Designing a minibinder against YoeB

The target is the putative mRNA interferase YoeB from Longimicrobium: MEKKPGRTRSGEDAAESPVIDRALIEKRFRMDLLFWISTEPRTALRILKLVEEVIRTPFHGQGKPEALRHDQRGVWARRITEEHRLTYYFVSRQICFAAARYHYR

The starting binder is: MESFEERRKRRREARRKFYSELGEVIAEYDADKNEKSDPVKARRRSRRLRTAREIIALFENFSYALVIFQ

Computed backbone of the complex, before any changes:
Amino acid sequence: MEKKPGRTRSGEDAAESPVIDRALIEKRFRMDLLFWISTEPRTALRILKLVEEVIRTPFHGQGKPEALRHDQRGVWARRITEEHRLTYYFVSRQICFAAARYHYR
Amino acid sequence: MESFEERRKRRREARRKFYSELGEVIAEYDADKNEKSDPVKARRRSRRLRTAREIIALFENFSYALVIFQ
Repeated sequence: MEKKPGRTRSGEDAAESPVIDRALIEKRFRMDLLFWISTEPRTALRILKLVEEVIRTPFHGQGKPEALRHDQRGVWARRITEEHRLTYYFVSRQICFAAARYHYR
Repeated sequence: MESFEERRKRRREARRKFYSELGEVIAEYDADKNEKSDPVKARRRSRRLRTAREIIALFENFSYALVIFQ
């Protein structure tokens, strides 16, 4: 997984996107998505659009992407709403979506 | 057998179907805002749950490439 800090240079650097072969979802994410589609489907649409954006550009974009700390190290979060977060992490060349409901801490 | 390009086309069509079905769920939900009948709303919610399971199954059954290509 690559992160490029903001170095002061104008030329292009090579590829900065991780190579991702698959997107997988955890059981918790499946249940959260089921909740949203059935109860607030516009929020489900936002979540799915965020998922697509995360896959294209995992560390930048909408929802103020943030690397989590402490016991959630390696996990990233994006804001869905004020109360809810989309969380994801990387294993090998796969991105895994962990949750799409509630706010950690 | 299925060529690389046929797989990509099938994946793009699955993505289209995925978002089309979600759009229909949204439209039904918006219509429920004006519905006063509790049994009708309950039936529609139950249908949304079944549709949601189908949508999730589509997502899980297709590779990352189908999700990414727009």

All structures here are computed, so read every effect on binding as a prediction rather than a measurement.

Q: If Y19→K, R45→K, A52→I and I68→W were made in the binder, would binding to the target suffer?

A: Yes, predicted binding suffers. Binder Y19 lies against target L45, K49 and E52 and hydrogen bonds to E52, whereas lysine finds no lasting partner. The binder adopts a different pose, with position 52 meeting target P41 instead of I37. Losing the ring may matter, but no substitution is isolated. The starting design remains the parent sequence, the best so far and the basis for the next variant.

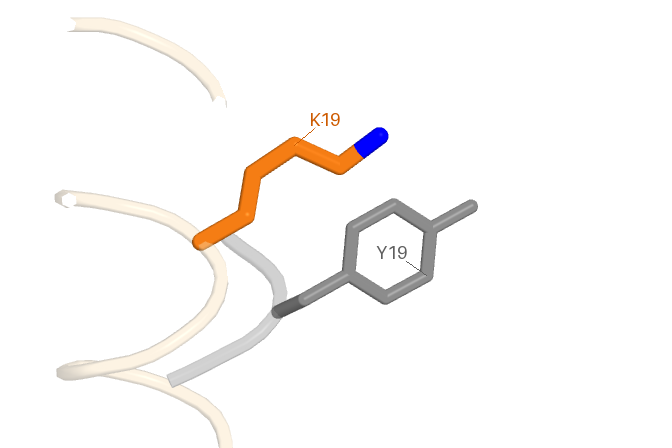
Y19→K with the old binder laid onto the new pose, old side chain gray and new orange; target residues, blue in other close-ups, are too distant to draw. Throughout, dashed lines are the polar contacts of just the one model drawn; the discussion ignores those that don't recur across predictions.

Q: Would R15→H and Y64→F likely compromise the binder's hold on the target?

A: Yes, the predicted hold weakens. Binder R15 forms a salt bridge with target E52 that the shorter, mostly neutral histidine does not keep. In a different pose, binder F64 settles against target L48, V51 and E52, apparently without making up the loss.

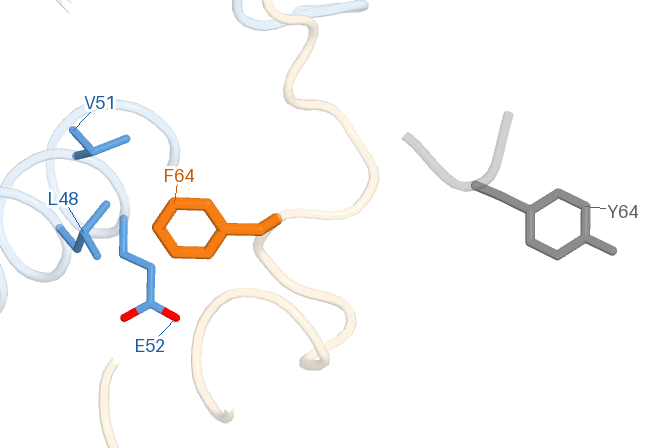
Y64→F beside target L48, V51 and E52, with the old binder laid onto the new pose.

Q: If we introduced I26→M and I68→K, should we expect the binder to improve?

A: No, expect a decline. Methionine meets the same target residues as isoleucine, P41, R42 and L45, and binder position 68 has no stable partner either way. New contacts even appear elsewhere, including binder L66 with target E52, so the contacts do not explain the decline.

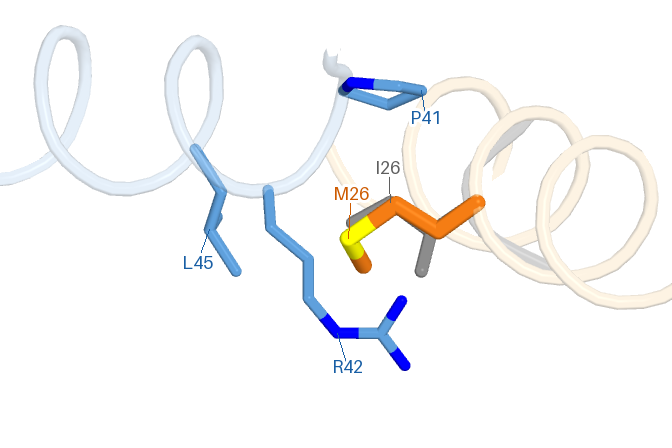
I26→M beside target P41, R42 and L45.

Q: How does the variant with L22→F, I26→D, L49→N and I68→T stack up against the parent sequence on binding?

A: It is predicted to fall far behind, and it cannot be placed reliably on the target. In the parent, binder L22 touches target I37, A44 and L45, binder I26 covers target P41, R42 and L45, and binder L49 meets target L34 and S38. Aspartate and asparagine probably suit these largely nonpolar contacts poorly, while phenylalanine may crowd them.

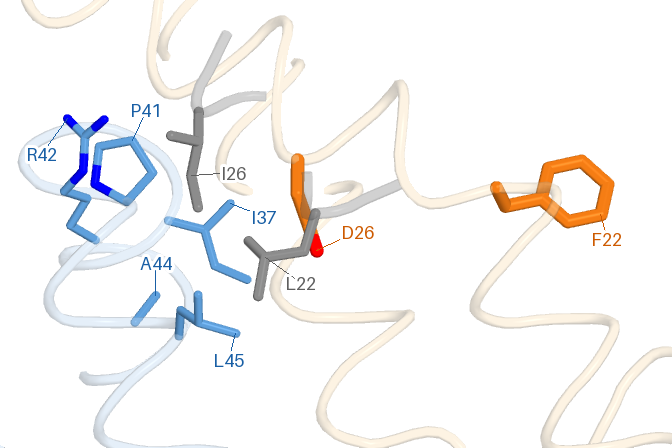
L22→F and I26→D laid onto the parent's pose, with target I37, P41, R42, A44 and L45.

Q: If D30→S and L49→A were made, would binding suffer?

A: Yes, binding is expected to suffer, and the pose becomes uncertain. Serine lacks the charge that pairs binder D30 with target R42, and alanine lacks the reach of binder L49 toward target L34 and S38. Either loss could be responsible.

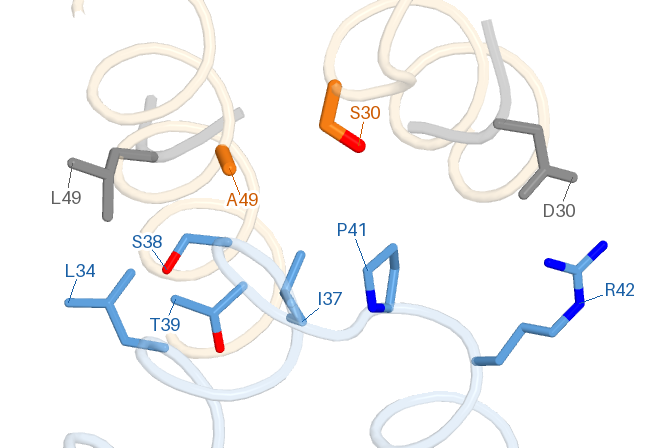
L49→A and D30→S laid onto the parent's pose, near target L34, S38, P41 and R42.

Q: Would R15→Q, L22→A, E60→L and Y64→R likely compromise the hold?

A: Yes, the predicted hold is far weaker, with no dependable pose. These substitutions remove the binder's side of the salt bridges from R15 to target E52 and from E60 to target R30. They also trim away the leucine resting on target I37, A44 and L45. Charge pairing and hydrophobic packing may both suffer.

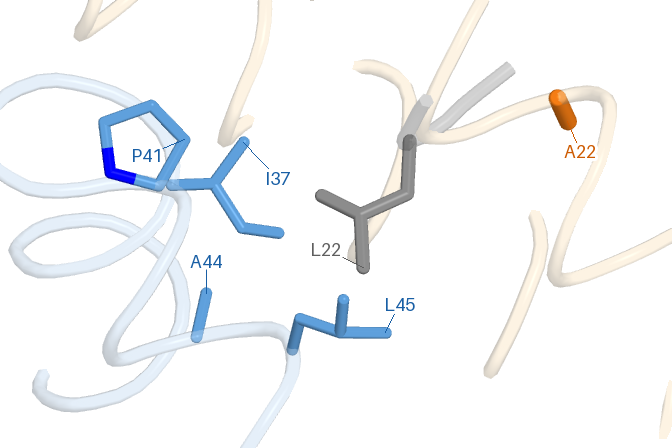
L22→A laid onto the parent's pose, with target I37, P41, A44 and L45.

Q: If we introduced Y19→K and R45→Q, should we expect improvement?

A: No, expect a steep decline, with the binder's placement unresolved. Binder R45 only grazes target S38, whereas binder Y19 spreads across target L45, K49 and E52. The lysine is the likelier cause, since it replaces a broad ring with a positive charge near target K49, though it is not tested alone.

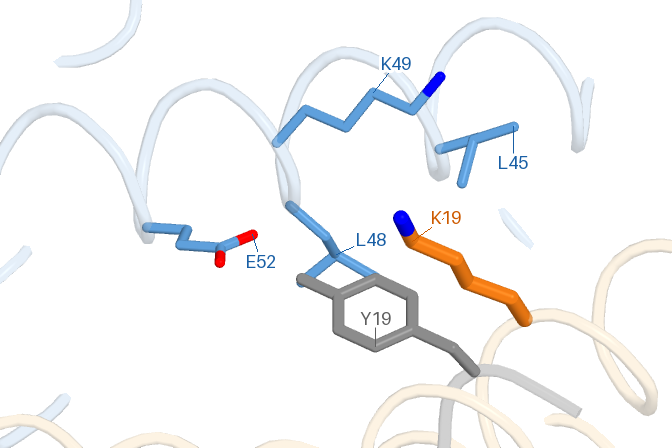
Y19→K with target L45, L48, K49 and E52.

Q: How does the variant with R15→Y and A52→H compare with the parent sequence?

A: It trails far behind in predicted binding and has no trustworthy pose. Tyrosine cannot reproduce the salt bridge to target E52. Binder A52 sits directly against target I37, where a histidine ring may be too bulky or too polar.

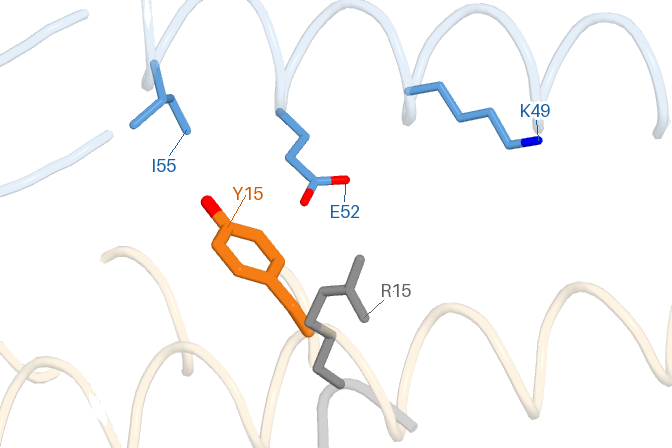
R15→Y with target K49, E52 and I55.

Q: If I56→V and V67→A were made, would binding suffer?

A: No, predicted binding holds about steady. Valine keeps the contacts of binder I56 with target R30, L33 and L34, suggesting that this patch accepts a smaller branched side chain. Binder A67 gains only glancing contact with target I20, D21 and I55. The parent sequence stays unchanged.

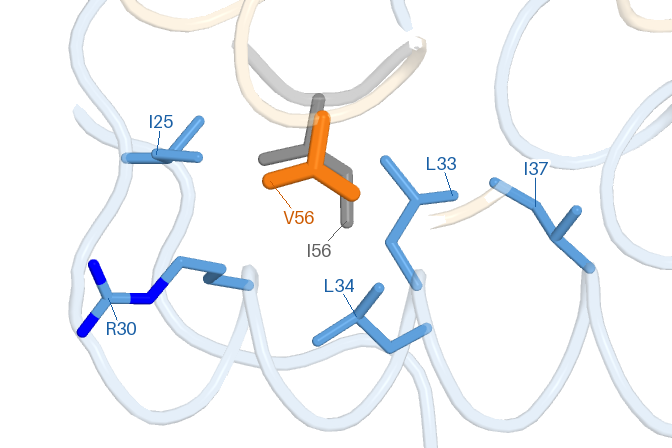
I56→V among target I25, R30, L33, L34 and I37.

Q: Would R45→L and L49→M likely loosen the binder's hold?

A: Yes, a looser hold is predicted. Binder position 45 only brushes target S38 before and after. Methionine at binder position 49 merely skims target L34 and S38, where leucine sits snugly, so the shape of this hydrophobic side chain may matter.

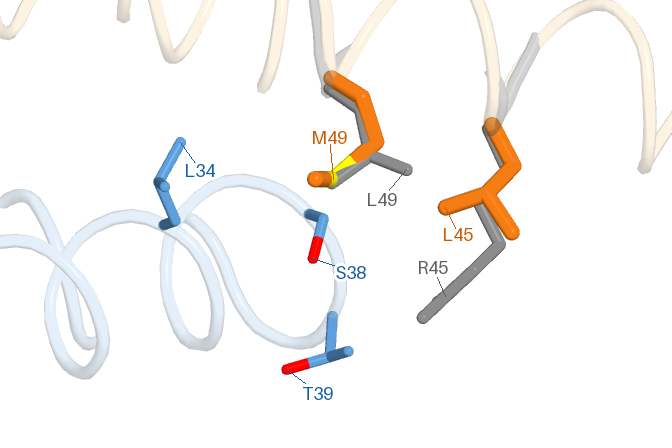
L49→M and R45→L beside target L34, S38 and T39.

Q: If we introduced I56→V and F62→H, should we expect the binder to improve?

A: Yes, improvement is expected. Binder F62 has no stable partner, but histidine hydrogen bonds to target R22 and rests against target L24. Binder V56 retains its contacts with target R30, L33 and L34. Elsewhere, binder R53 gains contact with target L34, while binder E60 loses its salt bridge to target R30. Because I56→V also appears in a neutral variant, the polar ring of histidine is the likelier contributor. Both substitutions enter the parent sequence.

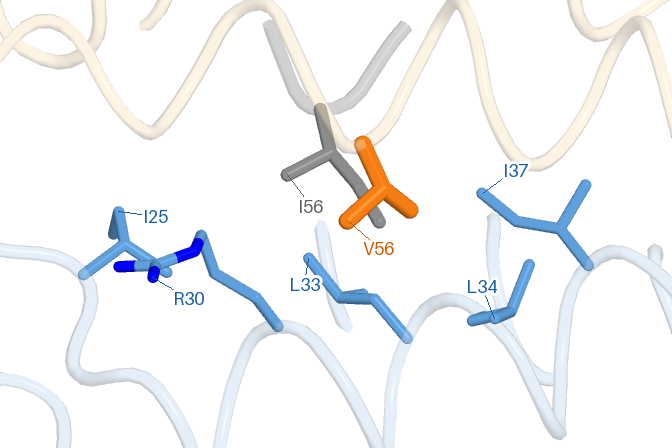
I56→V with target I25, R30, L33, L34 and I37.

Q: How does the variant with I26→V and R48→I stack up against this parent sequence?

A: It is far behind in computed binding, and no reliable pose emerges. Valine may be too short to cover target P41, R42 and L45 as isoleucine does. Binder R48 touches target S38 only lightly in this parent, but its replacement could also contribute.

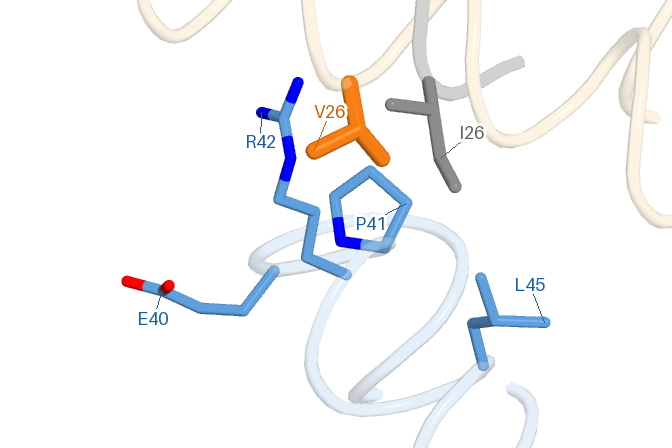
I26→V laid onto the parent's pose, with target E40, P41, R42 and L45.

Q: If F18→Q, L49→Y, F59→L and E60→R were made, would binding suffer?

A: Yes, predicted binding suffers badly, leaving the pose in doubt. The variant removes the ring of binder F18 from target L48 and that of binder F59 from target I25, R30 and L33. Arginine at binder position 60 may repel target R30, and tyrosine at 49 may crowd target L34 and S38. These effects cannot be separated.

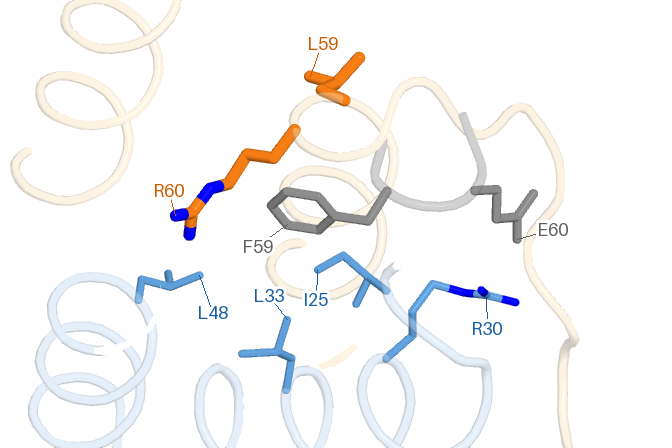
F59→L and E60→R laid onto the parent's pose, with target I25, R30, L33 and L48.

Q: Would D30→Q and F59→W likely compromise the hold?

A: Yes, the modeled hold is much weaker. Glutamine touches target P41 but gives up the salt bridge to target R42. Tryptophan hydrogen bonds to the backbone of target A23 and contacts target I25, F29 and V51. However, the pose shifts, parting binder F18 from target L48 and binder Y19 from target L45 and K49. The larger ring's local gains may come at the expense of the binder's first helix.

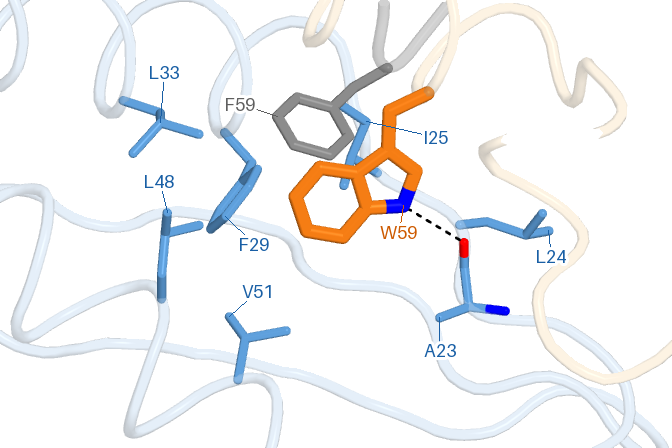
F59→W near target A23, I25, F29 and V51.

Q: If we introduced I26→L, D30→N, A52→S and F59→Y, should we expect improvement?

A: No, expect a large decline, with no clear placement on the target. Each substitution looks conservative, yet together they reshape the side chain on target P41 and L45, remove the charge facing target R42, and add hydroxyls near target I37 and I25. Burying those hydroxyls without partners could be costly.

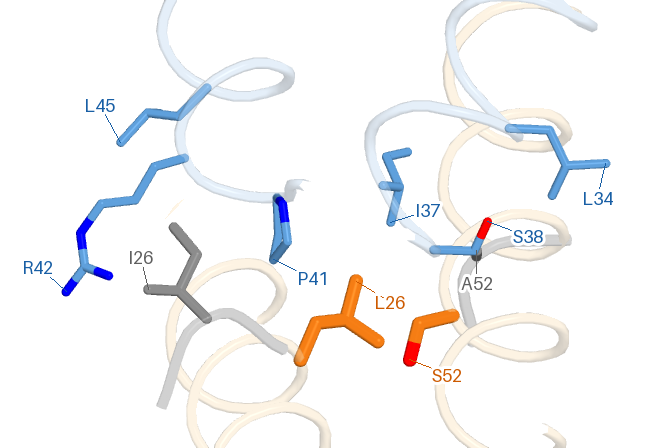
I26→L and A52→S laid onto the parent's pose, with target L34, I37, S38, P41, R42 and L45.

Q: How does the variant with A14→L, R44→L, S63→M and L66→M compare with the parent sequence?

A: It is far ahead in predicted binding. Binder S63 has no lasting contact, whereas methionine reaches a hydrophobic cluster of target A23, I25, V51, I55 and F97. The pose shifts, and binder position 66 moves from target D21, R22 and A23 to target E52 and I55. Binder F59 trades target I25 for L48.

Filling the cluster with a long, flexible, nonpolar side chain plausibly explains the gain. Neither new leucine engages the target, though either could influence the binder's helices. All four substitutions join the parent sequence.

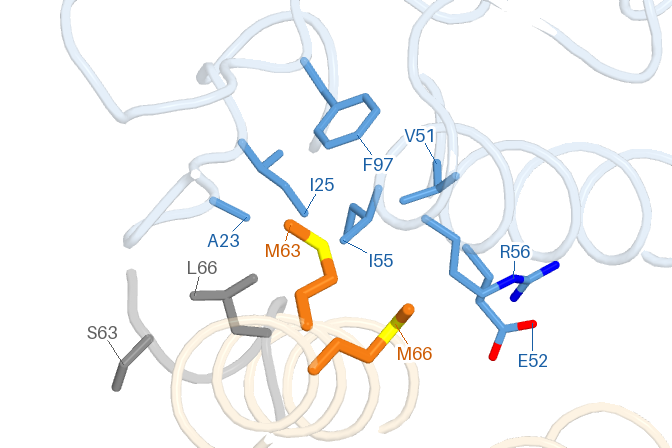
L66→M and S63→M among target A23, I25, V51, E52, I55, R56 and F97.

Q: If Y19→F and R53→P were made, would binding suffer?

A: No, binding is actually predicted to improve. Phenylalanine loses the hydrogen bond to target E52 but still lies across target L45, K49 and E52, suggesting that the ring matters more than the hydroxyl. Proline touches target L34, as arginine does, and is accommodated despite its tendency to disturb helices. The contacts do not reveal the source of the gain. Both substitutions are carried forward.

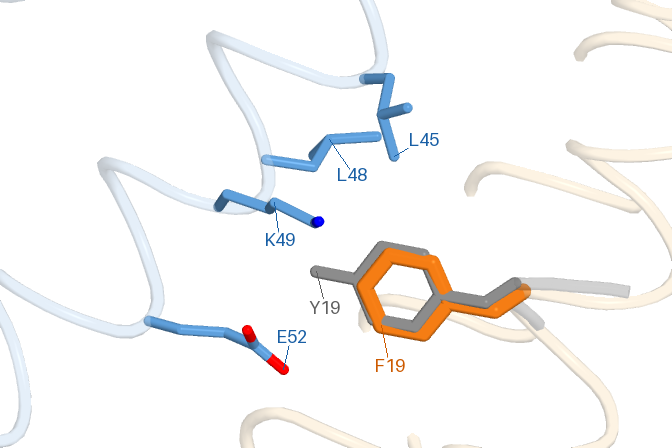
Y19→F beside target L45, L48, K49 and E52.

The best design overall carries A14→L, Y19→F, R44→L, R53→P, I56→V, F62→H, S63→M and L66→M. It has a confidently modeled interface and far better predicted binding than the start.

Its sequence is: MESFEERRKRRRELRRKFFSELGEVIAEYDADKNEKSDPVKARLRSRRLRTAPEIVALFENHMYAMVIFQ

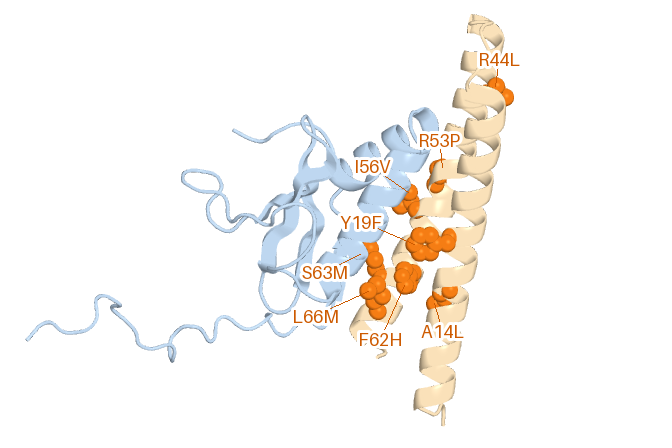
The final complex, with the target pale blue, the binder pale orange and the side chains that differ from the start as orange spheres.

Q: What does this target want from a binder?

A: The predictions favor a broad hydrophobic face across two helices. On the binder's first helix, that means aromatic rings at 18 and 19 against target L45, L48 and K49, leucine at 22 on target L45, and isoleucine at 26 over target P41, R42 and L45. On the second, they favor leucine at 49 and a small alanine at 52 around target L34, I37 and S38, with valine or isoleucine at 56 by target L33. Binder F59 covers target L48 and V51, M63 reaches the cluster around target I25 and F97, and M66 lies against target I55.

They also favor complementary polar partners. Binder R15, D30 and E60 form salt bridges with target E52, R42 and R30, respectively, and binder H62 hydrogen bonds to target E52 in the final pose.

Because substitutions come in groups, the advice for any one position is an inference. The predictions argue against neutralizing binder R15 or D30, putting lysine at 19, enlarging A52, or replacing L22, I26, L49 or F59, even with other hydrophobic residues. They favor preserving those contacts while giving unengaged positions, such as 62 and 63 in the starting binder, side chains that can reach and match the nearby target surface.